User: The target is a NUDIX domain-containing protein from a Chloroflexota bacterium.

Target sequence: MGARALQRVARRCRGRLRGPHLLRRGHLSGGGDREDTGGGGGALRTAREIAVIIHRDRRYLMLHRAIDDYWHVVAGVVEDGETYAEAAARELREETGLDAVVIDVGIRQRYRVPDDWRSEYLAGVNEVAIENFAVEVPPGWEPVLNEEHDSYRWLSLPDAIAIEHWPETKEVLAFVAR

Starting minibinder: SEEQEERDEQEIFELLMPLYEALRALIEANGGGMPSEEALEEAYDDFAVQWGFQSDRVNVDVPAEELFDEVLEIAQ

Computed backbone of the complex, before any changes:
Amino acid sequence: MGARALQRVARRCRGRLRGPHLLRRGHLSGGGDREDTGGGGGALRTAREIAVIIHRDRRYLMLHRAIDDYWHVVAGVVEDGETYAEAAARELREETGLDAVVIDVGIRQRYRVPDDWRSEYLAGVNEVAIENFAVEVPPGWEPVLNEEHDSYRWLSLPDAIAIEHWPETKEVLAFVAR
Amino acid sequence: SEEQEERDEQEIFELLMPLYEALRALIEANGGGMPSEEALEEAYDDFAVQWGFQSDRVNVDVPAEELFDEVLEIAQ
Repeated sequence: MGARALQRVARRCRGRLRGPHLLRRGHLSGGGDREDTGGGGGALRTAREIAVIIHRDRRYLMLHRAIDDYWHVVAGVVEDGETYAEAAARELREETGLDAVVIDVGIRQRYRVPDDWRSEYLAGVNEVAIENFAVEVPPGWEPVLNEEHDSYRWLSLPDAIAIEHWPETKEVLAFVAR
Repeated sequence: SEEQEERDEQEIFELLMPLYEALRALIEANGGGMPSEEALEEAYDDFAVQWGFQSDRVNVDVPAEELFDEVLEIAQ
């Protein structure tokens, strides 16, 4: 009995393709052109990157990248002369206006630069290391976005994981929420 | 393609089955009655995380809450 009903549910779901996420578009507080960690037509990527998950009351801050049109957390490259933690704090301030101490969540991720992505990276970069951070904010706090992002949303864990563009960041969200 | 659609459907079904089994177990443990809000929330959170990973892979736009409610109804 149950299995047949579940199969009908699965069939119905298969027919509902993901389209533009207008219903999930966040509250806008600013706008303009933006730099992202996924690469683009600007500066070449370094071998070291960070992500910062901002949360409160079981809600997670997701930011919409204005040019690349996808949802992600605070993220960026680690610049020469910075630690990962320093880069995380800098990106947090630049992208949301928050000056805060970030918490290293202890998740280290690595990936090999795919051959079809070589043009996004500096010569000699074959592997990218990602360190992940979190910060809890008070209930009344809201980001002040720079031009990299055109909107934001506070989402439950499942919705944040669903909208997050990068598979490795979905894993970090799941870990932090435990 | 028809073959891709069948694989996607099967993958979705395989995600729903463990949720159904977990909800059946909770209902049976509660004497056939509705489980506590806390038990349901925990089951939802576990399912919603896995659905978040799976729905992105198969490019399906159905909220986790909608699926959870439907499967809970079936489990009753």

Reply: All structures and binding outcomes here are computed predictions, not assay results.

User: State whether I12D+A48M+F53D+D61W in the binder is favourable or unfavourable for binding.

Reply: Unfavourable, by prediction, so the starting design remains the parent. Neither docks convincingly, so contacts offer no explanation, though trading the binder's helical Ile12 and Phe53 for aspartates may remove useful hydrophobic surface.

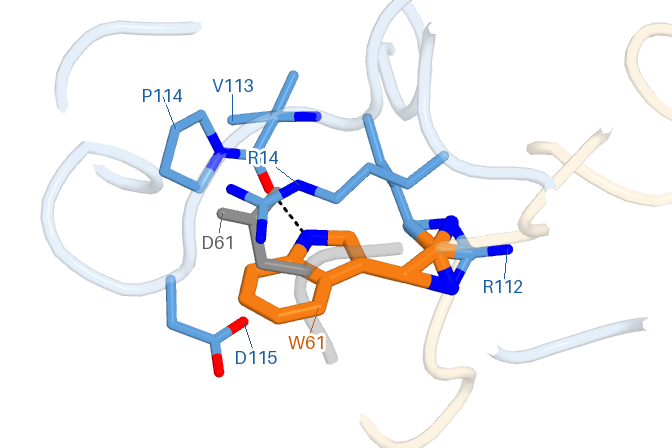
D61W near target Arg14 and Arg112 to Asp115, with the parent overlaid on the variant's pose (old side chain gray, new orange, target blue). Here and below, any dashes link polar atoms that lie close in one sampled model; a bond that most other predictions lack is treated as absent in the text.

User: Determine whether binding rises after E66Q+E70Q.

Reply: No, predicted binding falls, and the parent stays. Both mutations remove negative charge from helix 3, perhaps a drawback against this arginine-rich target, but there is no reliable pose to check.

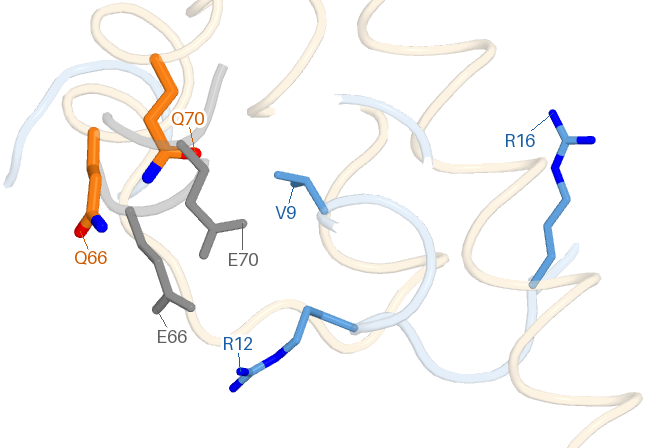
E66Q and E70Q with target Val9, Arg12 and Arg16.

User: Give me a call on F13H+I74V: keep, cut, or indifferent?

Reply: Cut; modelled binding worsens. Helix 1 gets a more polar ring and helix 3 a shorter side chain. Docking remains uncertain, and neither mutation can be singled out.

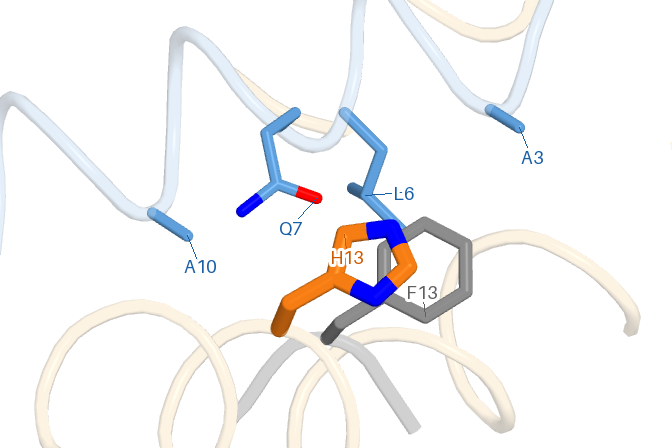
F13H with target Ala3, Leu6, Gln7 and Ala10.

User: Would the M17I+E70Y variant outcompete the parent for the target?

Reply: No, it is predicted to lose. It puts a branched residue in helix 1 and replaces a helix 3 acid with a ring, still without settling on the target.

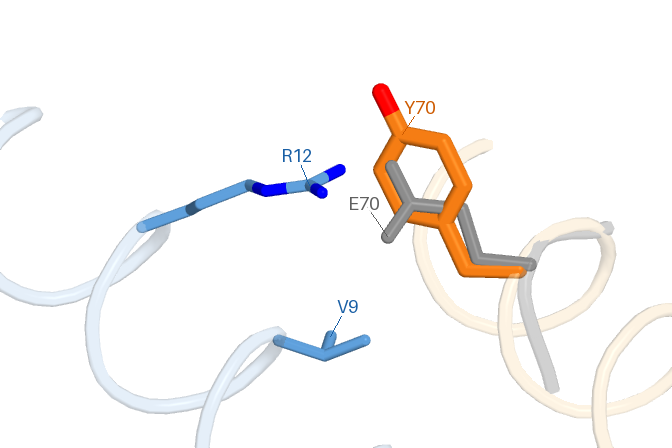
E70Y with target Val9 and Arg12.

User: Does F13N+Y20M+D56Q+V62D damage the interface?

Reply: Yes, computed binding suffers, so it is dropped. Helix 1 loses two aromatic rings and a loop valine becomes charged, but the placement is too uncertain to establish a cause.

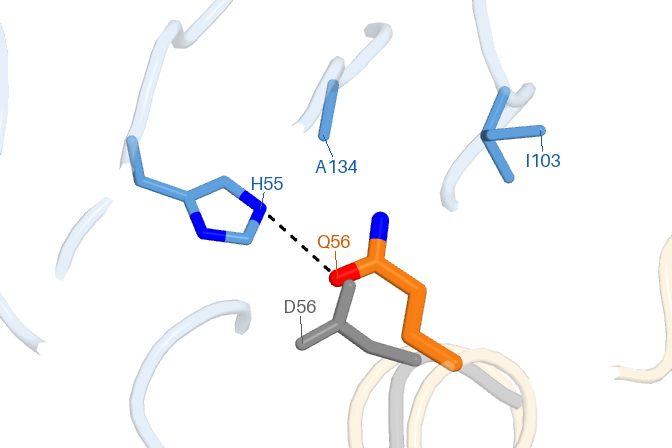
D56Q near target His55, Ile103 and Ala134, with the parent overlaid on the variant's pose.

User: Tell me whether E5A+I27R improves affinity.

Reply: Yes, predicted affinity improves, and this becomes the parent. A credible pose emerges, with binder Ala5 in helix 1 against target Arg14, while binder Arg27 makes no consistent contact. Either mutation could be responsible.

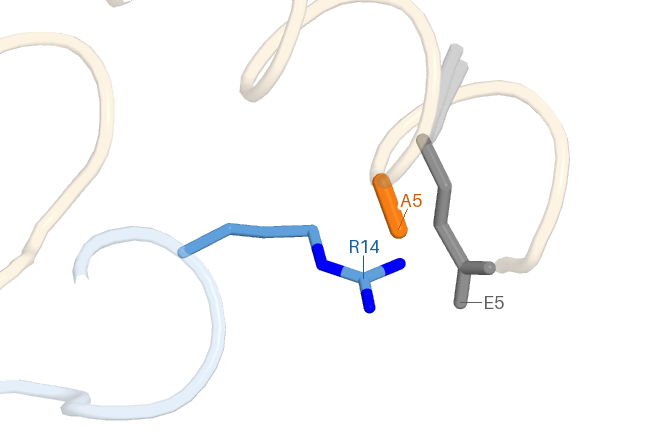
E5A with target Arg14.

User: Is G52I favourable or unfavourable?

Reply: Favourable in the prediction, so it is carried forward. In binder helix 2, Gly52 only grazes target Pro158, Ile161 and Ala162, whereas isoleucine rests against the first two, plausibly filling a hydrophobic gap. Binder Glu41 also gains a salt bridge to target Arg59, though binder Val49, Phe53 and Ser55 lose contacts.

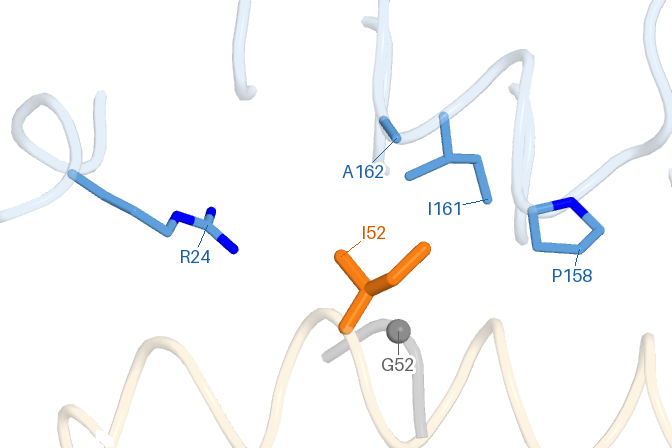
G52I with target Arg24, Pro158, Ile161 and Ala162.

User: Does binding rise after I74V alone?

Reply: No, it is predicted to fall, so binder Ile74 stays. Valine still meets target Ala5 and adds target Val9, but amid other shifts binder Met17 loses target Ala3. The shorter side chain may seat the helices less well, although the contacts do not clearly explain the drop.

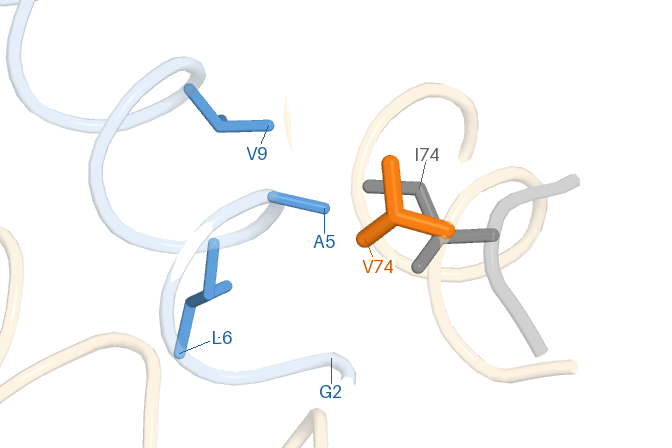
I74V with target Gly2, Ala5, Leu6 and Val9.

User: Your call on D56Q: keep, cut, or indifferent?

Reply: Indifferent; predicted binding is about flat, and the parent stands. Binder Asp56 in helix 2 forms salt bridges with target Arg18 and Arg24, while glutamine merely brushes that Arg18. Those bridges may add little, or a new hydrogen bond from the binder's Ala5 backbone to target Arg14 may compensate.

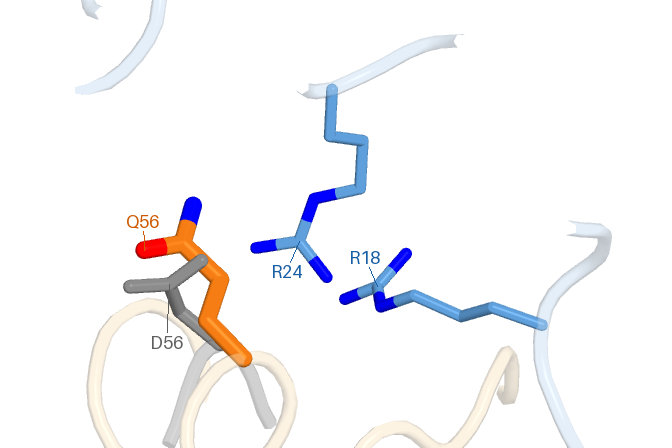
D56Q with target Arg18 and Arg24.

User: Would D61F+E70Y outcompete the parent?

Reply: No, it is expected to lose badly. In the parent, loop residue Asp61 hydrogen-bonds backbone to backbone with target Arg16 and lies against target Arg18, while binder Glu70 pairs with target Arg12. The variant has no dependable pose, suggesting that aromatic rings replace at least one of these acids poorly.

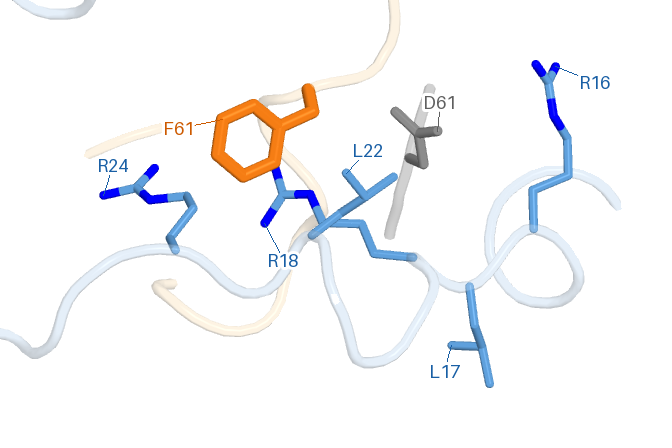
D61F near target Arg16, Leu17 and Arg18, with the variant overlaid on the parent's pose.

User: Can you tell me whether D8W+E9N damages the interface?

Reply: Yes, modelled binding suffers heavily, so both helix 1 acids stay. Binder Asp8 forms a salt bridge with target Arg14, and binder Glu9 forms one with target Arg11 while hydrogen-bonding to target Gln7. Tryptophan finds no lasting partner and asparagine only leans on the arginines, so lost charge pairing is a likely cause.

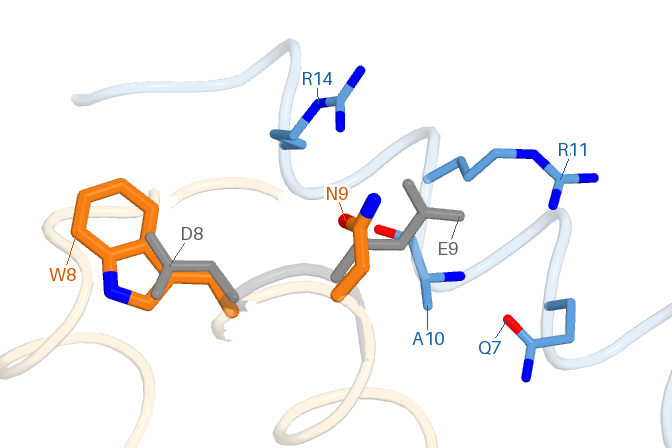
D8W and E9N with target Gln7, Ala10, Arg11 and Arg14.

User: Does Y20F+V60M+V71L+I74M improve affinity?

Reply: No, predicted affinity drops sharply, and the parent stays. Binder Tyr20, Val71 and Ile74 together cover target Gly2, Ala5 and Leu6, while binder Val60 meets target Cys13 and Arg14. The replacements are all hydrophobic, yet reliable docking disappears, which suggests that shape matters here.

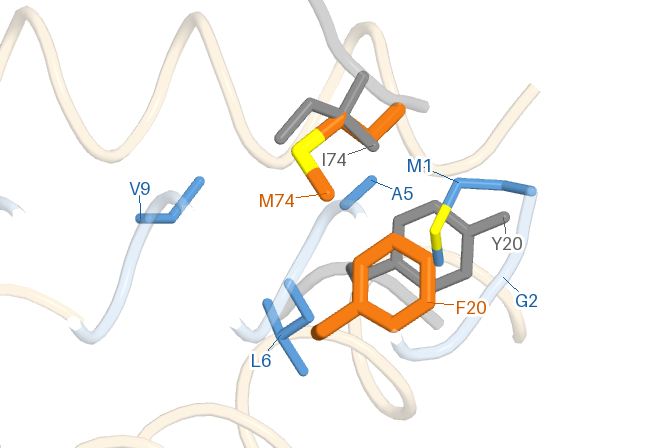
Y20F and I74M with target Met1, Gly2, Ala5, Leu6 and Val9.

User: State whether A5E+E42Y+A48V+V49I is favourable or unfavourable.

Reply: Strongly unfavourable, as computed, so it is discarded. Binder Ala48 and Val49 both sit on target Pro158, with the valine also reaching target Leu157 and Ile161. Enlarging them may crowd this patch and unsettle the pose, which is now uncertain, but the other two mutations could also contribute.

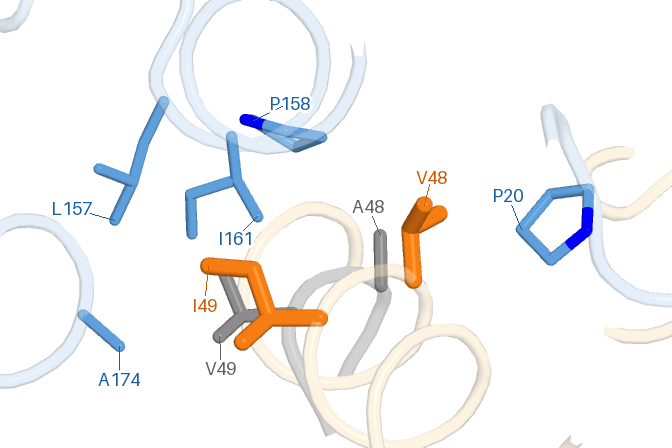
A48V and V49I with target Leu157, Pro158 and Ile161.

User: Determine whether binding rises after E42W+V58M.

Reply: Yes, predicted binding rises, making this the parent. Both helix 2 positions keep their partners: 42 lies against target Arg58 and 58 skims target Leu17. The benefit may be indirect, since binder Phe53 now meets target Ile161 and Glu171, and the binder's Ser55 backbone hydrogen-bonds to target Arg18.

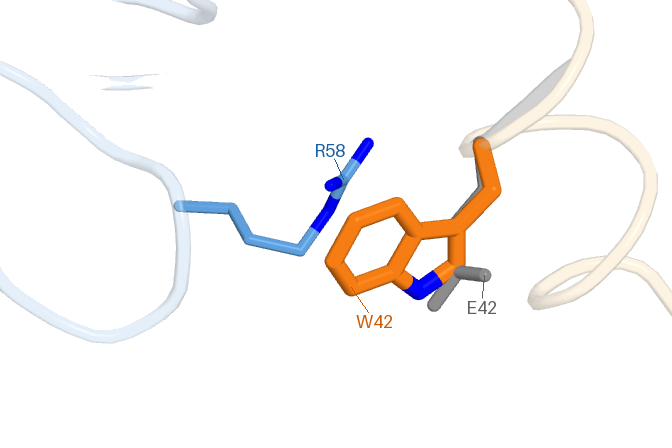
E42W with target Arg58.

User: Keep, cut, or indifferent on W42E+D46E+Q50R+D56E?

Reply: Indifferent; modelled binding is about level, so the parent is unchanged. Binder position 42 still contacts target Arg58, and positions 46 and 50 have no stable target partner. Binder Glu56 loses the salt bridge to target Arg24, possibly offset by a new one between binder Glu9 and target Arg14.

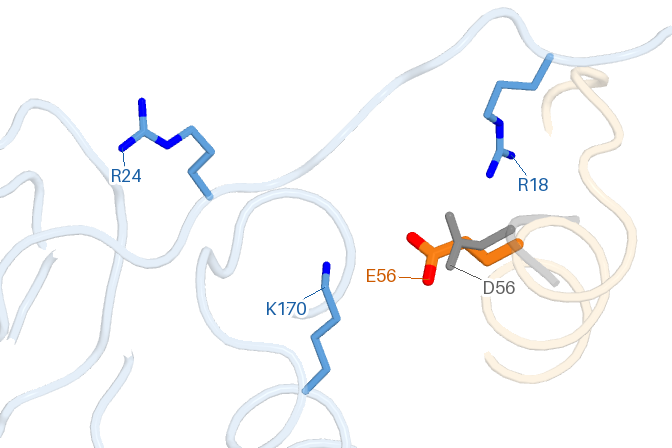
D56E with target Arg18, Arg24 and Lys170.

User: Would Y20P+E70D beat the parent for the target?

Reply: No, the prediction has it losing. Binder Asp70 preserves the salt bridge to target Arg12, but binder Pro20 loses target Gly2, and binder Met17 leaves target Ala3 and Leu6. Proline may distort helix 1, though its effect is not isolated.

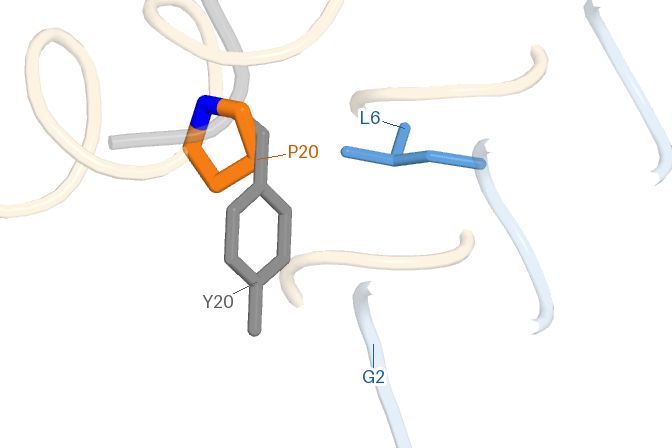
Y20P with target Gly2 and Leu6.

User: Does P18E+A22T+W42E+D46E harm the interface?

Reply: No, it is predicted to benefit binding and becomes the parent. Binder positions 18, 22 and 46 have no persistent target contact before or after, and 42 stays on target Arg58. Binder Glu9 gains a salt bridge to target Arg14, and binder Ser55 a hydrogen bond to target Arg18. Removing proline may steady helix 1, but no variant tests that alone.

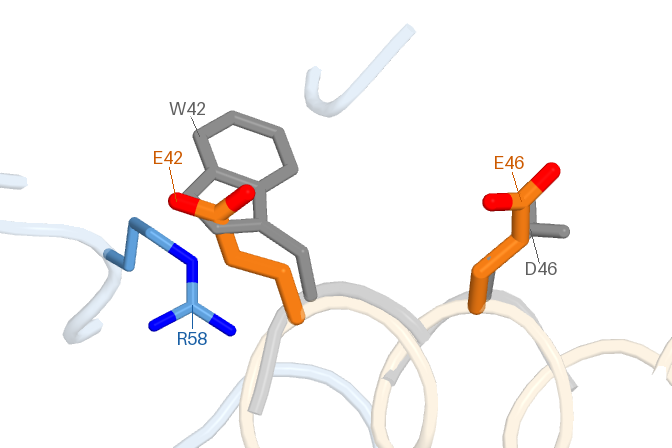
W42E and D46E with target Arg58.

User: Tell me whether I12Y+Y20S improves affinity.

Reply: No, computed affinity drops steeply, and the parent stays. Binder Tyr12 adds a hydrogen bond to the backbone of target Ala10 but gives up isoleucine's contact with target Arg14. Binder Ser20 loses target Gly2 and scarcely reaches target Leu6. The lost packing plausibly outweighs the new bond.

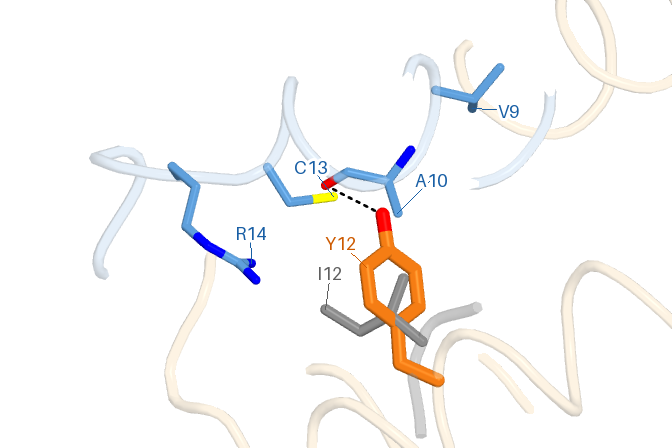
I12Y with target Val9, Ala10, Cys13 and Arg14.

User: Which design is best overall, and what does this target want?

Reply: The best carries E5A+P18E+A22T+I27R+D46E+G52I+V58M, with position 42 back to glutamate. It has a confidently modelled interface and is predicted to bind far better than the start.

Final sequence: SEEQAERDEQEIFELLMELYETLRALREANGGGMPSEEALEEAYDEFAVQWIFQSDRMNVDVPAEELFDEVLEIAQ

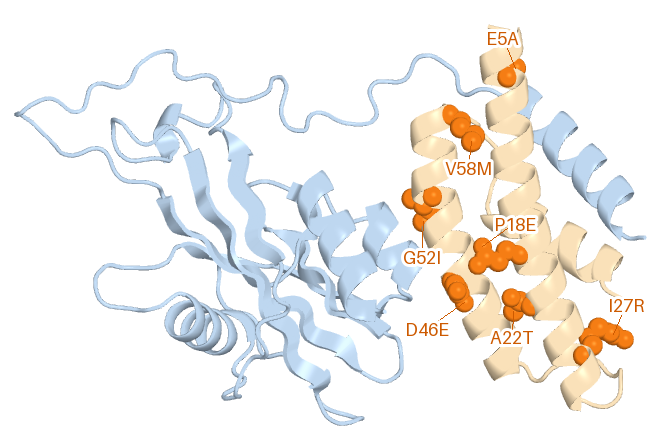
The final complex, with the target pale blue, the binder pale orange and side chains that differ from the start as orange spheres.

The predictions favour a binder that covers two hydrophobic patches. Binder Ile12, Phe13, Leu16, Met17, Tyr20, Val71 and Ile74 line the target's first helix. Binder Ala48, Val49, Ile52 and Phe53 cover the area around target Pro158 and Ile161. Single mutations support isoleucine over glycine at 52 and over valine at 74; the other packing preferences are inferred from contacts and combined mutations.

Around these patches, they favour acids facing arginines. Binder Glu9 pairs with target Arg11 and Arg14, binder Glu41 and Asp45 with target Arg58, binder Glu66 with target Arg16, and binder Glu70 with target Arg12. The binder's loop from Asn59 to Asp61 adds backbone hydrogen bonds to target Arg16 and Arg18, whereas the charge on binder Asp56 looks dispensable.

They weigh against replacing the acid pairs at binder positions 8 and 9 or 61 and 70 with uncharged residues. Variants that replace Tyr20 or enlarge Ala48 and Val49 also fare poorly, though always alongside other mutations, so the safer choice is to preserve the shapes of those side chains.